# Design review: a minibinder against an SsgA family regulator

The starting design was a helical minibinder of 63 residues, set against an SsgA family sporulation and cell division regulator from Actinomycetes. All structures and binding outcomes here are predictions, with no experimental measurements behind them.

Target sequence: MSWDVLLLRLPDDITSVQEIPADHAPAPLGPRHDVLAAVARAVPGADLSDPGWGTLSGPTWSIELNIGSKDPVDSIMLHIRGSGDDVLTPVFRLAGSLRCGALDCTDGELLAPGRPSGWHAFQQFRDQVVGPSR

Starting design: MYSEDDIDKAREIIDRMFEIKESNPDPSEADRQVFEMLEEHPHNMVLLIFRMMAEFRKARRRQ

Binder helix 2 lay across the target's strands. Its Phe35 rested on target Asn66, Ser75, Ile76 and Met77, its Ser28 and Arg32 met target Trp53, and its Asp31 formed a salt bridge with target Arg81. Helix 3 ran from His43, beside target Pro26 and Asp74, to Arg57, at the target loop carrying Cys105 and Thr106. In between, binder Leu47 and Phe50 covered a hydrophobic patch that included target Leu8, Ile20, Met77 and Leu103.

Each candidate was made from the best design so far, called the parent, and compared with it. Changes always refer to binder residues.

## 1. Met1Gly

In models of the complex, the Met1Gly candidate bound about as favorably as the parent. The binder's terminal methionine only grazed target Ala22, and glycine did the same, so the side chain appeared to contribute little. The change was not kept.

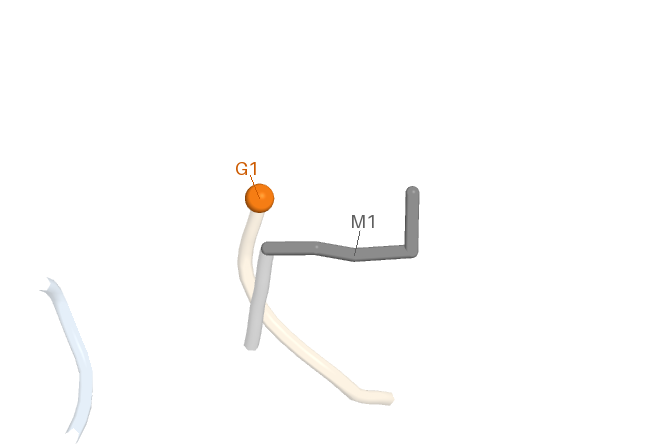
Met1Gly, with the old side chain in gray and the new residue in orange; target residues, blue in other close-ups, are too distant to be drawn. Each close-up shows one of several predicted models, with close polar atoms joined by dashes; a bond that most other predictions lack is treated as absent in the text.

## 2. Phe35Ser

With Phe35Ser, predicted affinity went down. The phenyl ring had covered target Asn66 and the stretch from Ser75 to Met77, whereas the serine candidate could not be placed reliably. A small polar side chain probably could not replace that broad packing surface. Phe35 stayed.

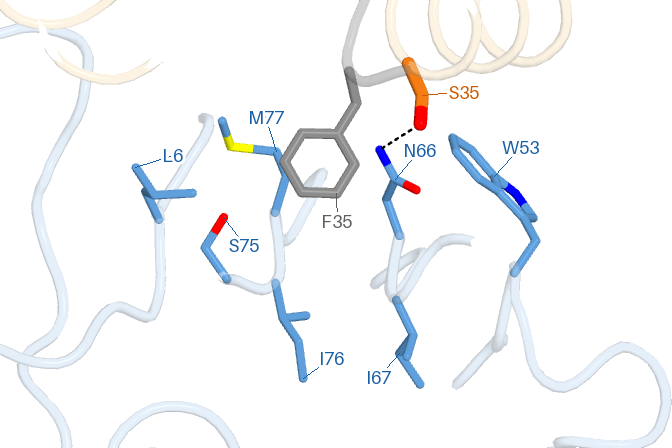
Phe35Ser, shown with target residues including Asn66, Ser75, Ile76 and Met77.

## 3. Phe35Val + Ala54Lys

Changed by Phe35Val + Ala54Lys, the binder was expected to bind far less strongly. No dependable pose emerged. Valine is hydrophobic but may have been too short to fill the ring's place, while lysine added length and charge where binder Ala54 had sat against target Asp107. The effects could not be separated, and both changes were dropped.

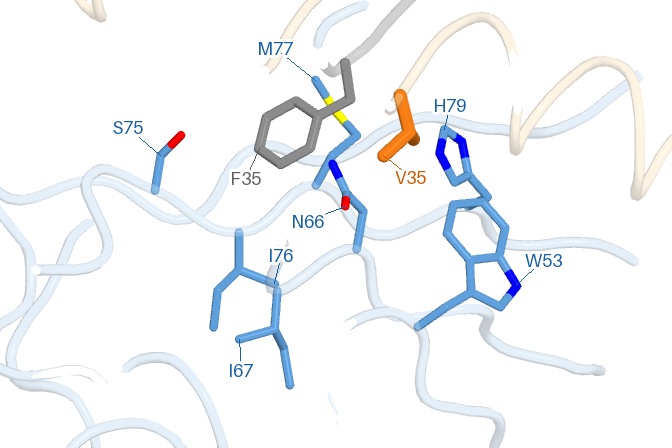
Phe35Val, shown with target Trp53, Asn66, Met77 and their neighbors.

## 4. Asn44Val + Phe50Thr

What Asn44Val + Phe50Thr did to predicted binding was leave it about as it was. Valine gave up the asparagine's hydrogen bond to the backbone of target Ala22. Threonine kept target Leu103 but traded Met77 and Cys105 for Val17. The binder shifted, moving its His43 and Leu47 off target Leu8 and bringing its Met45 and Val46 onto target Leu6 and Pro26, respectively. This new packing may have offset the losses. The parent was retained.

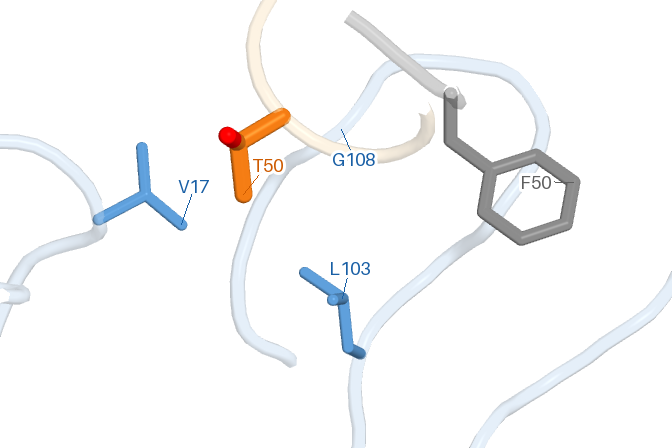
Phe50Thr, with the old binder laid onto the new pose beside target Val17, Leu103 and Gly108.

## 5. Ser28Tyr + Asp31Gly

As for Ser28Tyr + Asp31Gly, the binder ended up with far worse predicted binding and no trustworthy placement. Binder Ser28 had touched target Trp53 and hydrogen-bonded to target Glu64, in a space that tyrosine may have overfilled. Glycine removed the charge that paired with target Arg81, and it also tends to loosen helices. Either could have been responsible, and neither was kept.

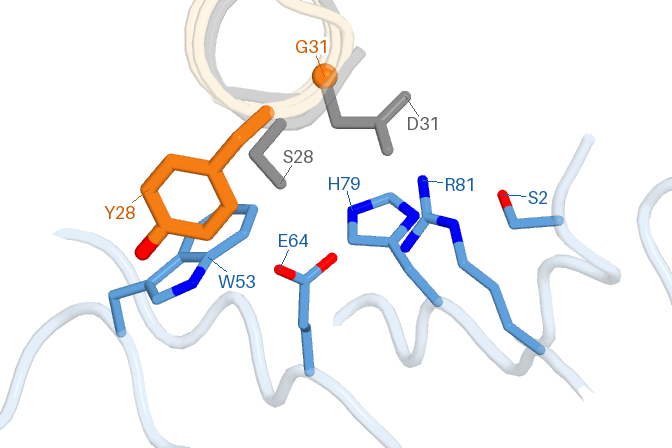
Ser28Tyr + Asp31Gly, laid onto the parent's pose near target Trp53, Glu64, His79 and Arg81.

## 6. Arg51Lys

In the modelled complex, the Arg51Lys candidate bound more favorably than the parent. Arginine on helix 3 had leaned only on target Val17. Lysine also reached target Gln18 and Ile20, with backbone-mediated hydrogen bonds to both. Since the charge was unchanged, the slimmer side chain probably fitted this stretch better. Nearby packing adjusted too: binder Leu47 gained target Pro26, and binder Phe50 exchanged target Leu103 for Leu6. This candidate became the parent.

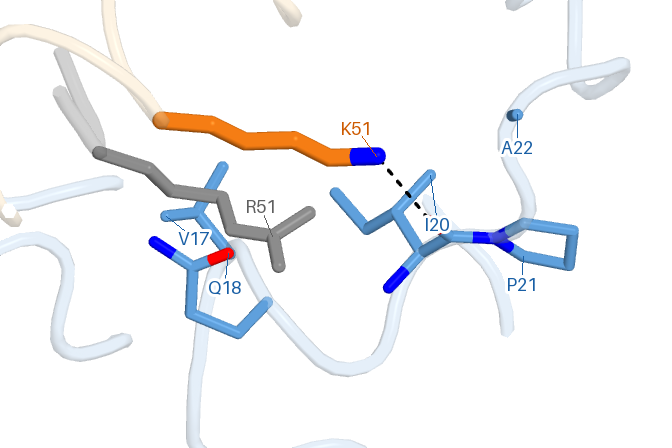
Arg51Lys beside target Val17, Gln18, Ile20, Pro21 and Ala22.

## 7. Phe35Ala + His43Leu

For Phe35Ala + His43Leu, computed affinity fell. Alanine merely brushed target Trp53 and Asn66, leaving Ile76 and Met77 without the ring. Leucine settled against target Leu8, Pro26, Asp74 and Ser75 but lacked the histidine's hydrogen bonds to the target backbone. Given the Phe35Ser result, losing the ring could have been enough to explain the decline. The parent stood.

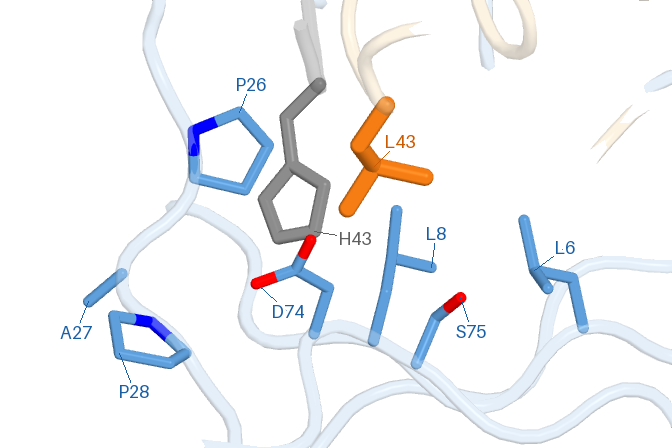
His43Leu among target residues including Leu8, Pro26, Asp74 and Ser75.

## 8. Asn44Arg

Given Asn44Arg, the binder was predicted to bind about as strongly as before. In this parent, Asn44 only skimmed target Ala22, His24 and Pro26. Arginine made a hydrogen bond to the backbone of target Ala22, but such a bond from a flexible side chain at the rim may be worth little in competition with water. Asn44 remained.

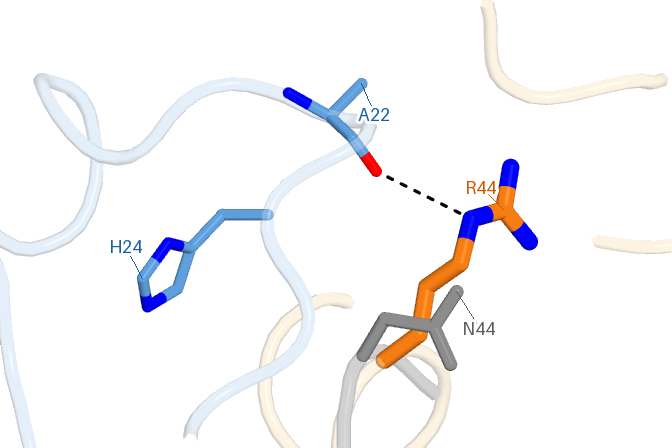
Asn44Arg next to target Ala22 and His24.

## 9. Leu47Ile + Ala54Thr

The effect of Leu47Ile + Ala54Thr was to weaken modelled binding greatly. Leucine had nestled among target Leu8, Ile20 and Pro26, while isoleucine met Val17 instead. Threonine gained a hydrogen bond to the backbone of target Thr106. Over on helix 2, however, binder Ser28 lost its bond to target Glu64, and binder Arg32 its salt bridge to target Asp50. Two beta-branched residues in helix 3 may together have disturbed how the binder sat. The pair was discarded.

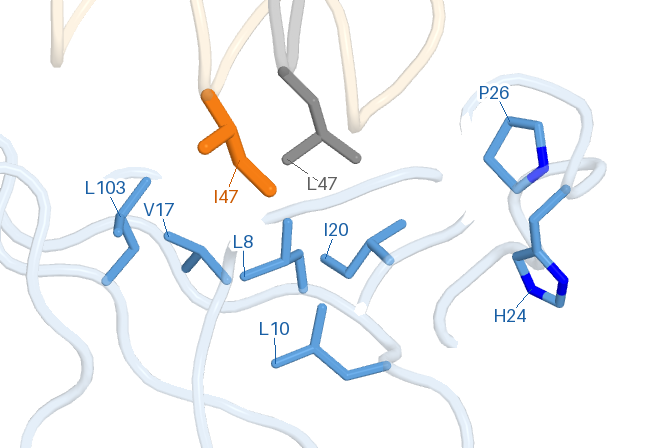
Leu47Ile, shown with target Leu8, Val17, Ile20, Pro26 and nearby residues.

## 10. Arg32Asn + Leu47Ile

With Arg32Asn + Leu47Ile, the binder ended up binding far worse in the prediction, and its position was uncertain. Asparagine is short and neutral, so it could not reproduce the arginine's salt bridge to target Asp50 and would offer less surface to target Trp53. That was a plausible cause, though this candidate did not separate it from the isoleucine. Neither change went forward.

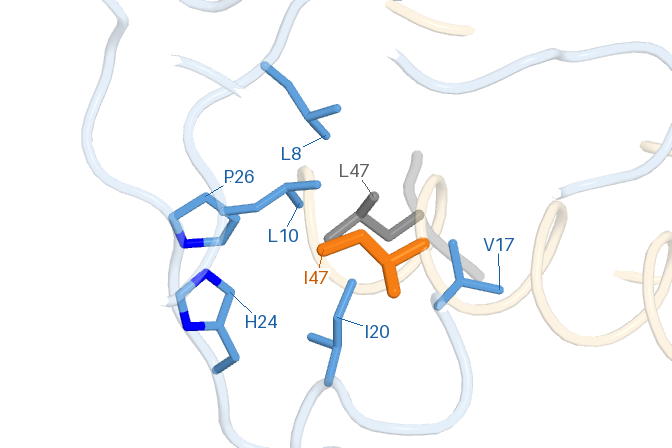
Leu47Ile with target Leu8, Leu10, Val17, Ile20, His24 and Pro26.

## 11. Pro27Glu + Phe50Met

In the computed complex, the Pro27Glu + Phe50Met candidate bound far more favorably than the parent. Proline, early in helix 2, had scarcely reached target Arg81. Glutamate formed a salt bridge with it and a hydrogen bond to the backbone of target Met1. On helix 3, methionine kept target Leu6 and Cys105 and exchanged Met77 for Leu103. Both the added charge pairing and a more pliable hydrophobic side chain could have helped, in unknown shares. Both were carried into the new parent.

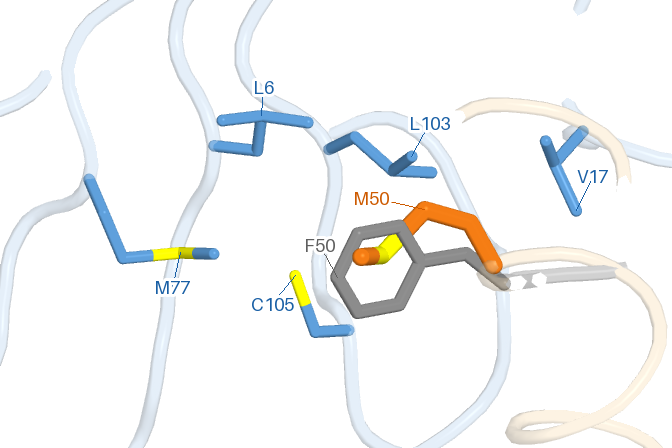
Phe50Met amid target Leu6, Val17, Met77, Leu103 and Cys105.

## 12. Asp31Leu

Asp31Leu sent predicted affinity sharply down. The aspartate had sat close to the like charges of target Asp4 and Glu64, but it also paired with target Arg81. Leucine preserved the contacts with target Asn66 and His79 and lost the salt bridge, while binder Glu55 lost a hydrogen bond to target Gln18. Relieving the repulsion apparently did not repay putting a hydrophobic group in this charged cluster. Asp31 was retained.

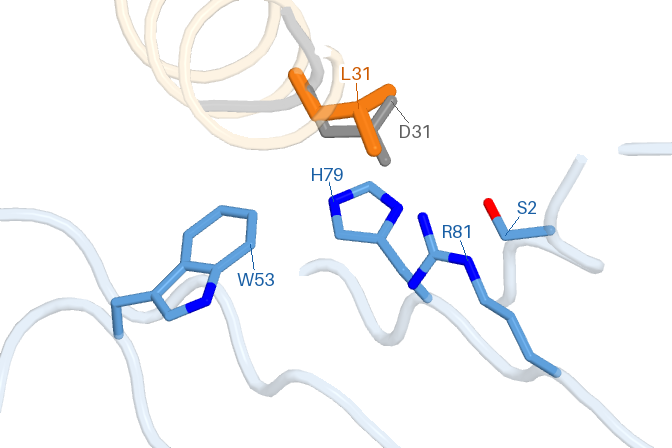
Asp31Leu near target Ser2, Trp53, His79 and Arg81.

## 13. His43Tyr + Leu47Arg

Once changed by His43Tyr + Leu47Arg, the binder was expected to hold the target far less strongly. Tyrosine lost the histidine's contact with target Asp74. Arginine hydrogen-bonded to the backbone of target Ile20 and Pro21 but gave up the leucine's packing against target Leu8 and Pro26. The pose moved, and binder Glu39 and Lys51 no longer rested on target Lys70 and Val17, respectively. Added bulk, along with a charge at the hydrophobic patch, probably displaced the helix. The parent was kept.

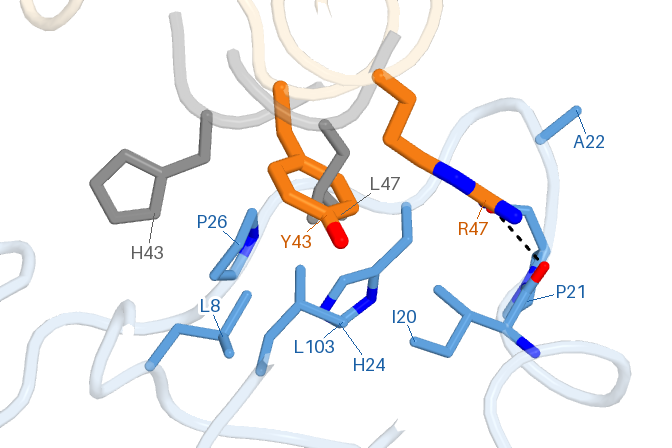
His43Tyr + Leu47Arg with target residues including Leu8, Ile20, Pro21, His24 and Pro26.

## 14. Leu47Ile

What Leu47Ile alone did to computed binding was leave it roughly unchanged. Isoleucine held on to target Ile20 and Pro26 and let go of Leu8 at no evident cost. This suggested that the losses in candidates 9 and 10 came from Ala54Thr and Arg32Asn, or from the combinations, although the parent had changed since then. Leu47 stayed.

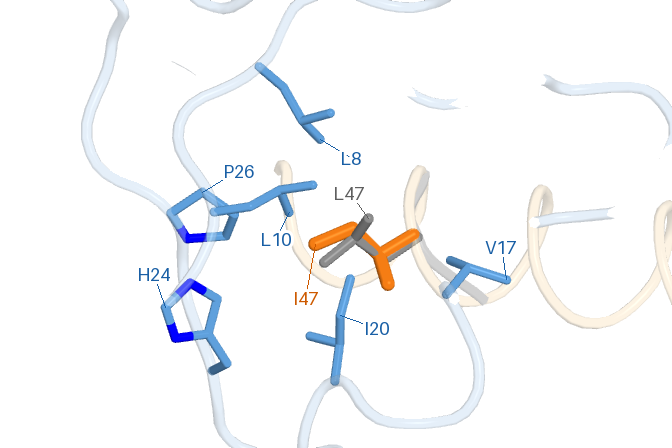
Leu47Ile beside target Leu8, Ile20, Pro26 and their neighbors.

## 15. Glu27Thr + Leu47Tyr

As for Glu27Thr + Leu47Tyr, predicted binding ended up far worse. Threonine reduced the salt bridge with target Arg81 to a hydrogen bond and no longer reached target Met1. Tyrosine kept the leucine's partners and added target His24, but binder His43 lost its bond to target Pro26 and binder Met50 came off target Leu103. Lost charge pairing and crowding were both credible causes. Neither change was adopted.

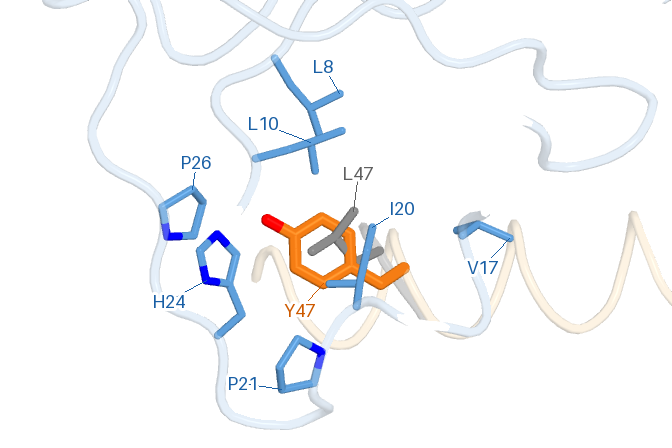
Leu47Tyr among target residues including Leu8, Ile20, His24 and Pro26.

## 16. Glu39Gln + Arg57Asn

Modelled with the target, the Glu39Gln + Arg57Asn candidate bound more favorably than the parent. Glutamine kept the glutamate's packing and backbone hydrogen bond with target Lys70. Asparagine stayed against target Thr106 and bonded to its backbone, where arginine had bonded to that of target Cys105. Binder Phe35 also gained target Leu6. The shorter side chain at position 57 may have suited the loop, but these small differences did not clearly explain the gain. The candidate became the parent.

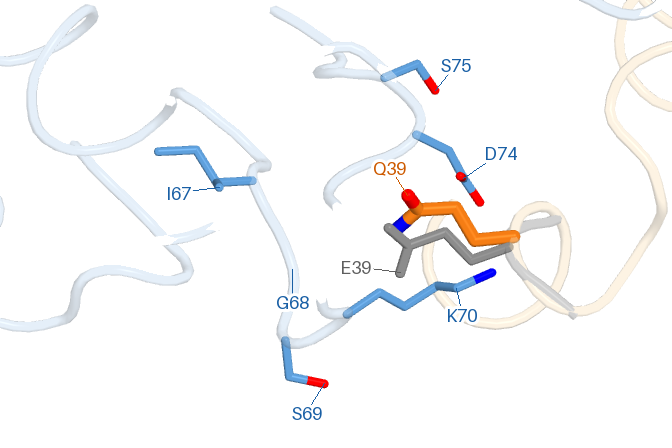
Glu39Gln near target Ser69, Lys70, Asp74 and Ser75.

## 17. His43Gly

With His43Gly, predicted affinity went up. Histidine had packed against target Pro26 and Asp74 and hydrogen-bonded to both, whereas glycine made only a glancing contact with target Pro26. The contacts did not explain the improvement. One possibility was that fitting a polar ring between these loops had cost more than its bonds returned. Gly43 was carried forward.

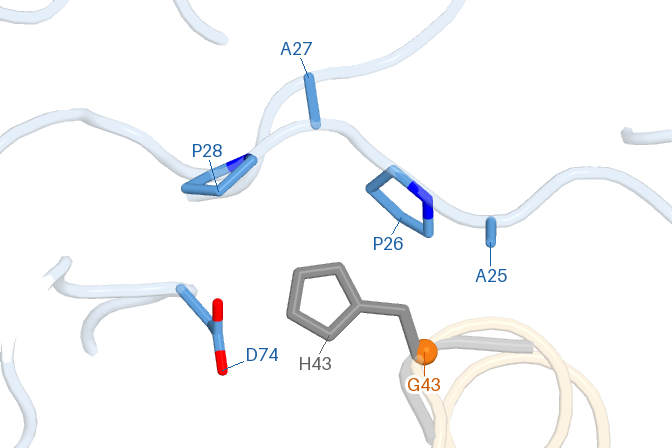
His43Gly beside target Ala25, Pro26, Ala27, Pro28 and Asp74.

## 18. Gln39Glu

Changed back by Gln39Glu, the binder was expected to bind about as strongly as the parent. Glutamate retained the contacts with target Lys70 but lost the hydrogen bond that glutamine now made to target Ser75, and binder Phe35 slipped off target Leu6. Those contacts therefore seemed dispensable, which pointed to Arg57Asn as the likelier source of the gain in candidate 16. Gln39 remained.

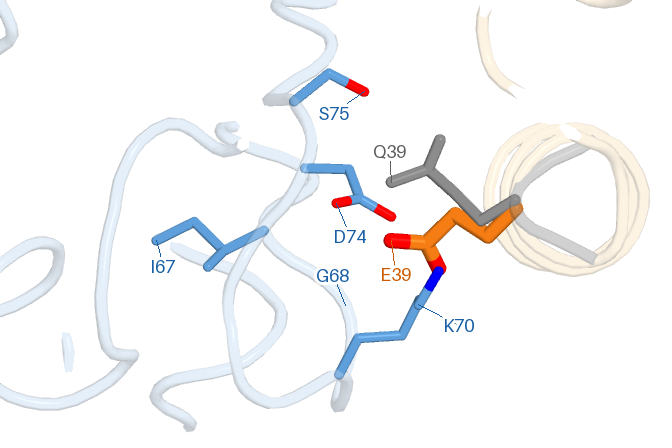
Gln39Glu with target Ile67, Gly68, Lys70, Asp74 and Ser75.

## The final design and what the target wants

Candidate 17 was the best design overall, with a confidently modelled interface and far better predicted binding than the start. It carried Pro27Glu + Glu39Gln + His43Gly + Phe50Met + Arg51Lys + Arg57Asn.

Final design: MYSEDDIDKAREIIDRMFEIKESNPDESEADRQVFEMLQEHPGNMVLLIMKMMAEFNKARRRQ

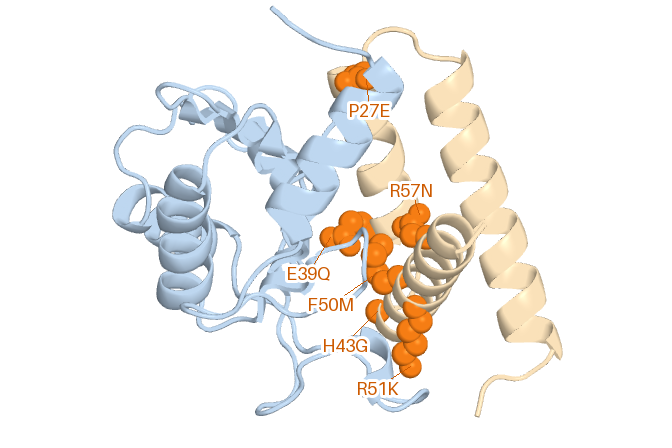
The whole final complex, with the target in pale blue, the binder in pale orange and the side chains that differ from the start as orange spheres.

On binder helix 2, the predictions favored acidic side chains at positions 27 and 31, facing target Arg81, and a large hydrophobic ring at 35, over target Asn66 and Met77. Single changes supported Asp31 and Phe35. The case for Glu27 rested on paired changes, as did that for a small polar residue at 28 and for arginine at 32, beside target Asp50 and Trp53.

On helix 3, they favored a medium aliphatic residue at 47, either leucine or isoleucine, and lysine at 51 along target Val17, Gln18 and Ile20. Glycine was preferred to histidine at 43, and asparagine probably to arginine at 57. Methionine at 50 fitted against target Leu6, Leu103 and Cys105, though it was never tested alone. Binder positions 1, 39 and 44 tolerated the changes tried.

The predictions argued against shrinking binder Phe35 or making Asp31 hydrophobic. With less certainty, because the changes came in pairs, they also argued against removing the charge at 27 or 32, enlarging Ser28 or Ala54, and placing a bulky or charged side chain at 47.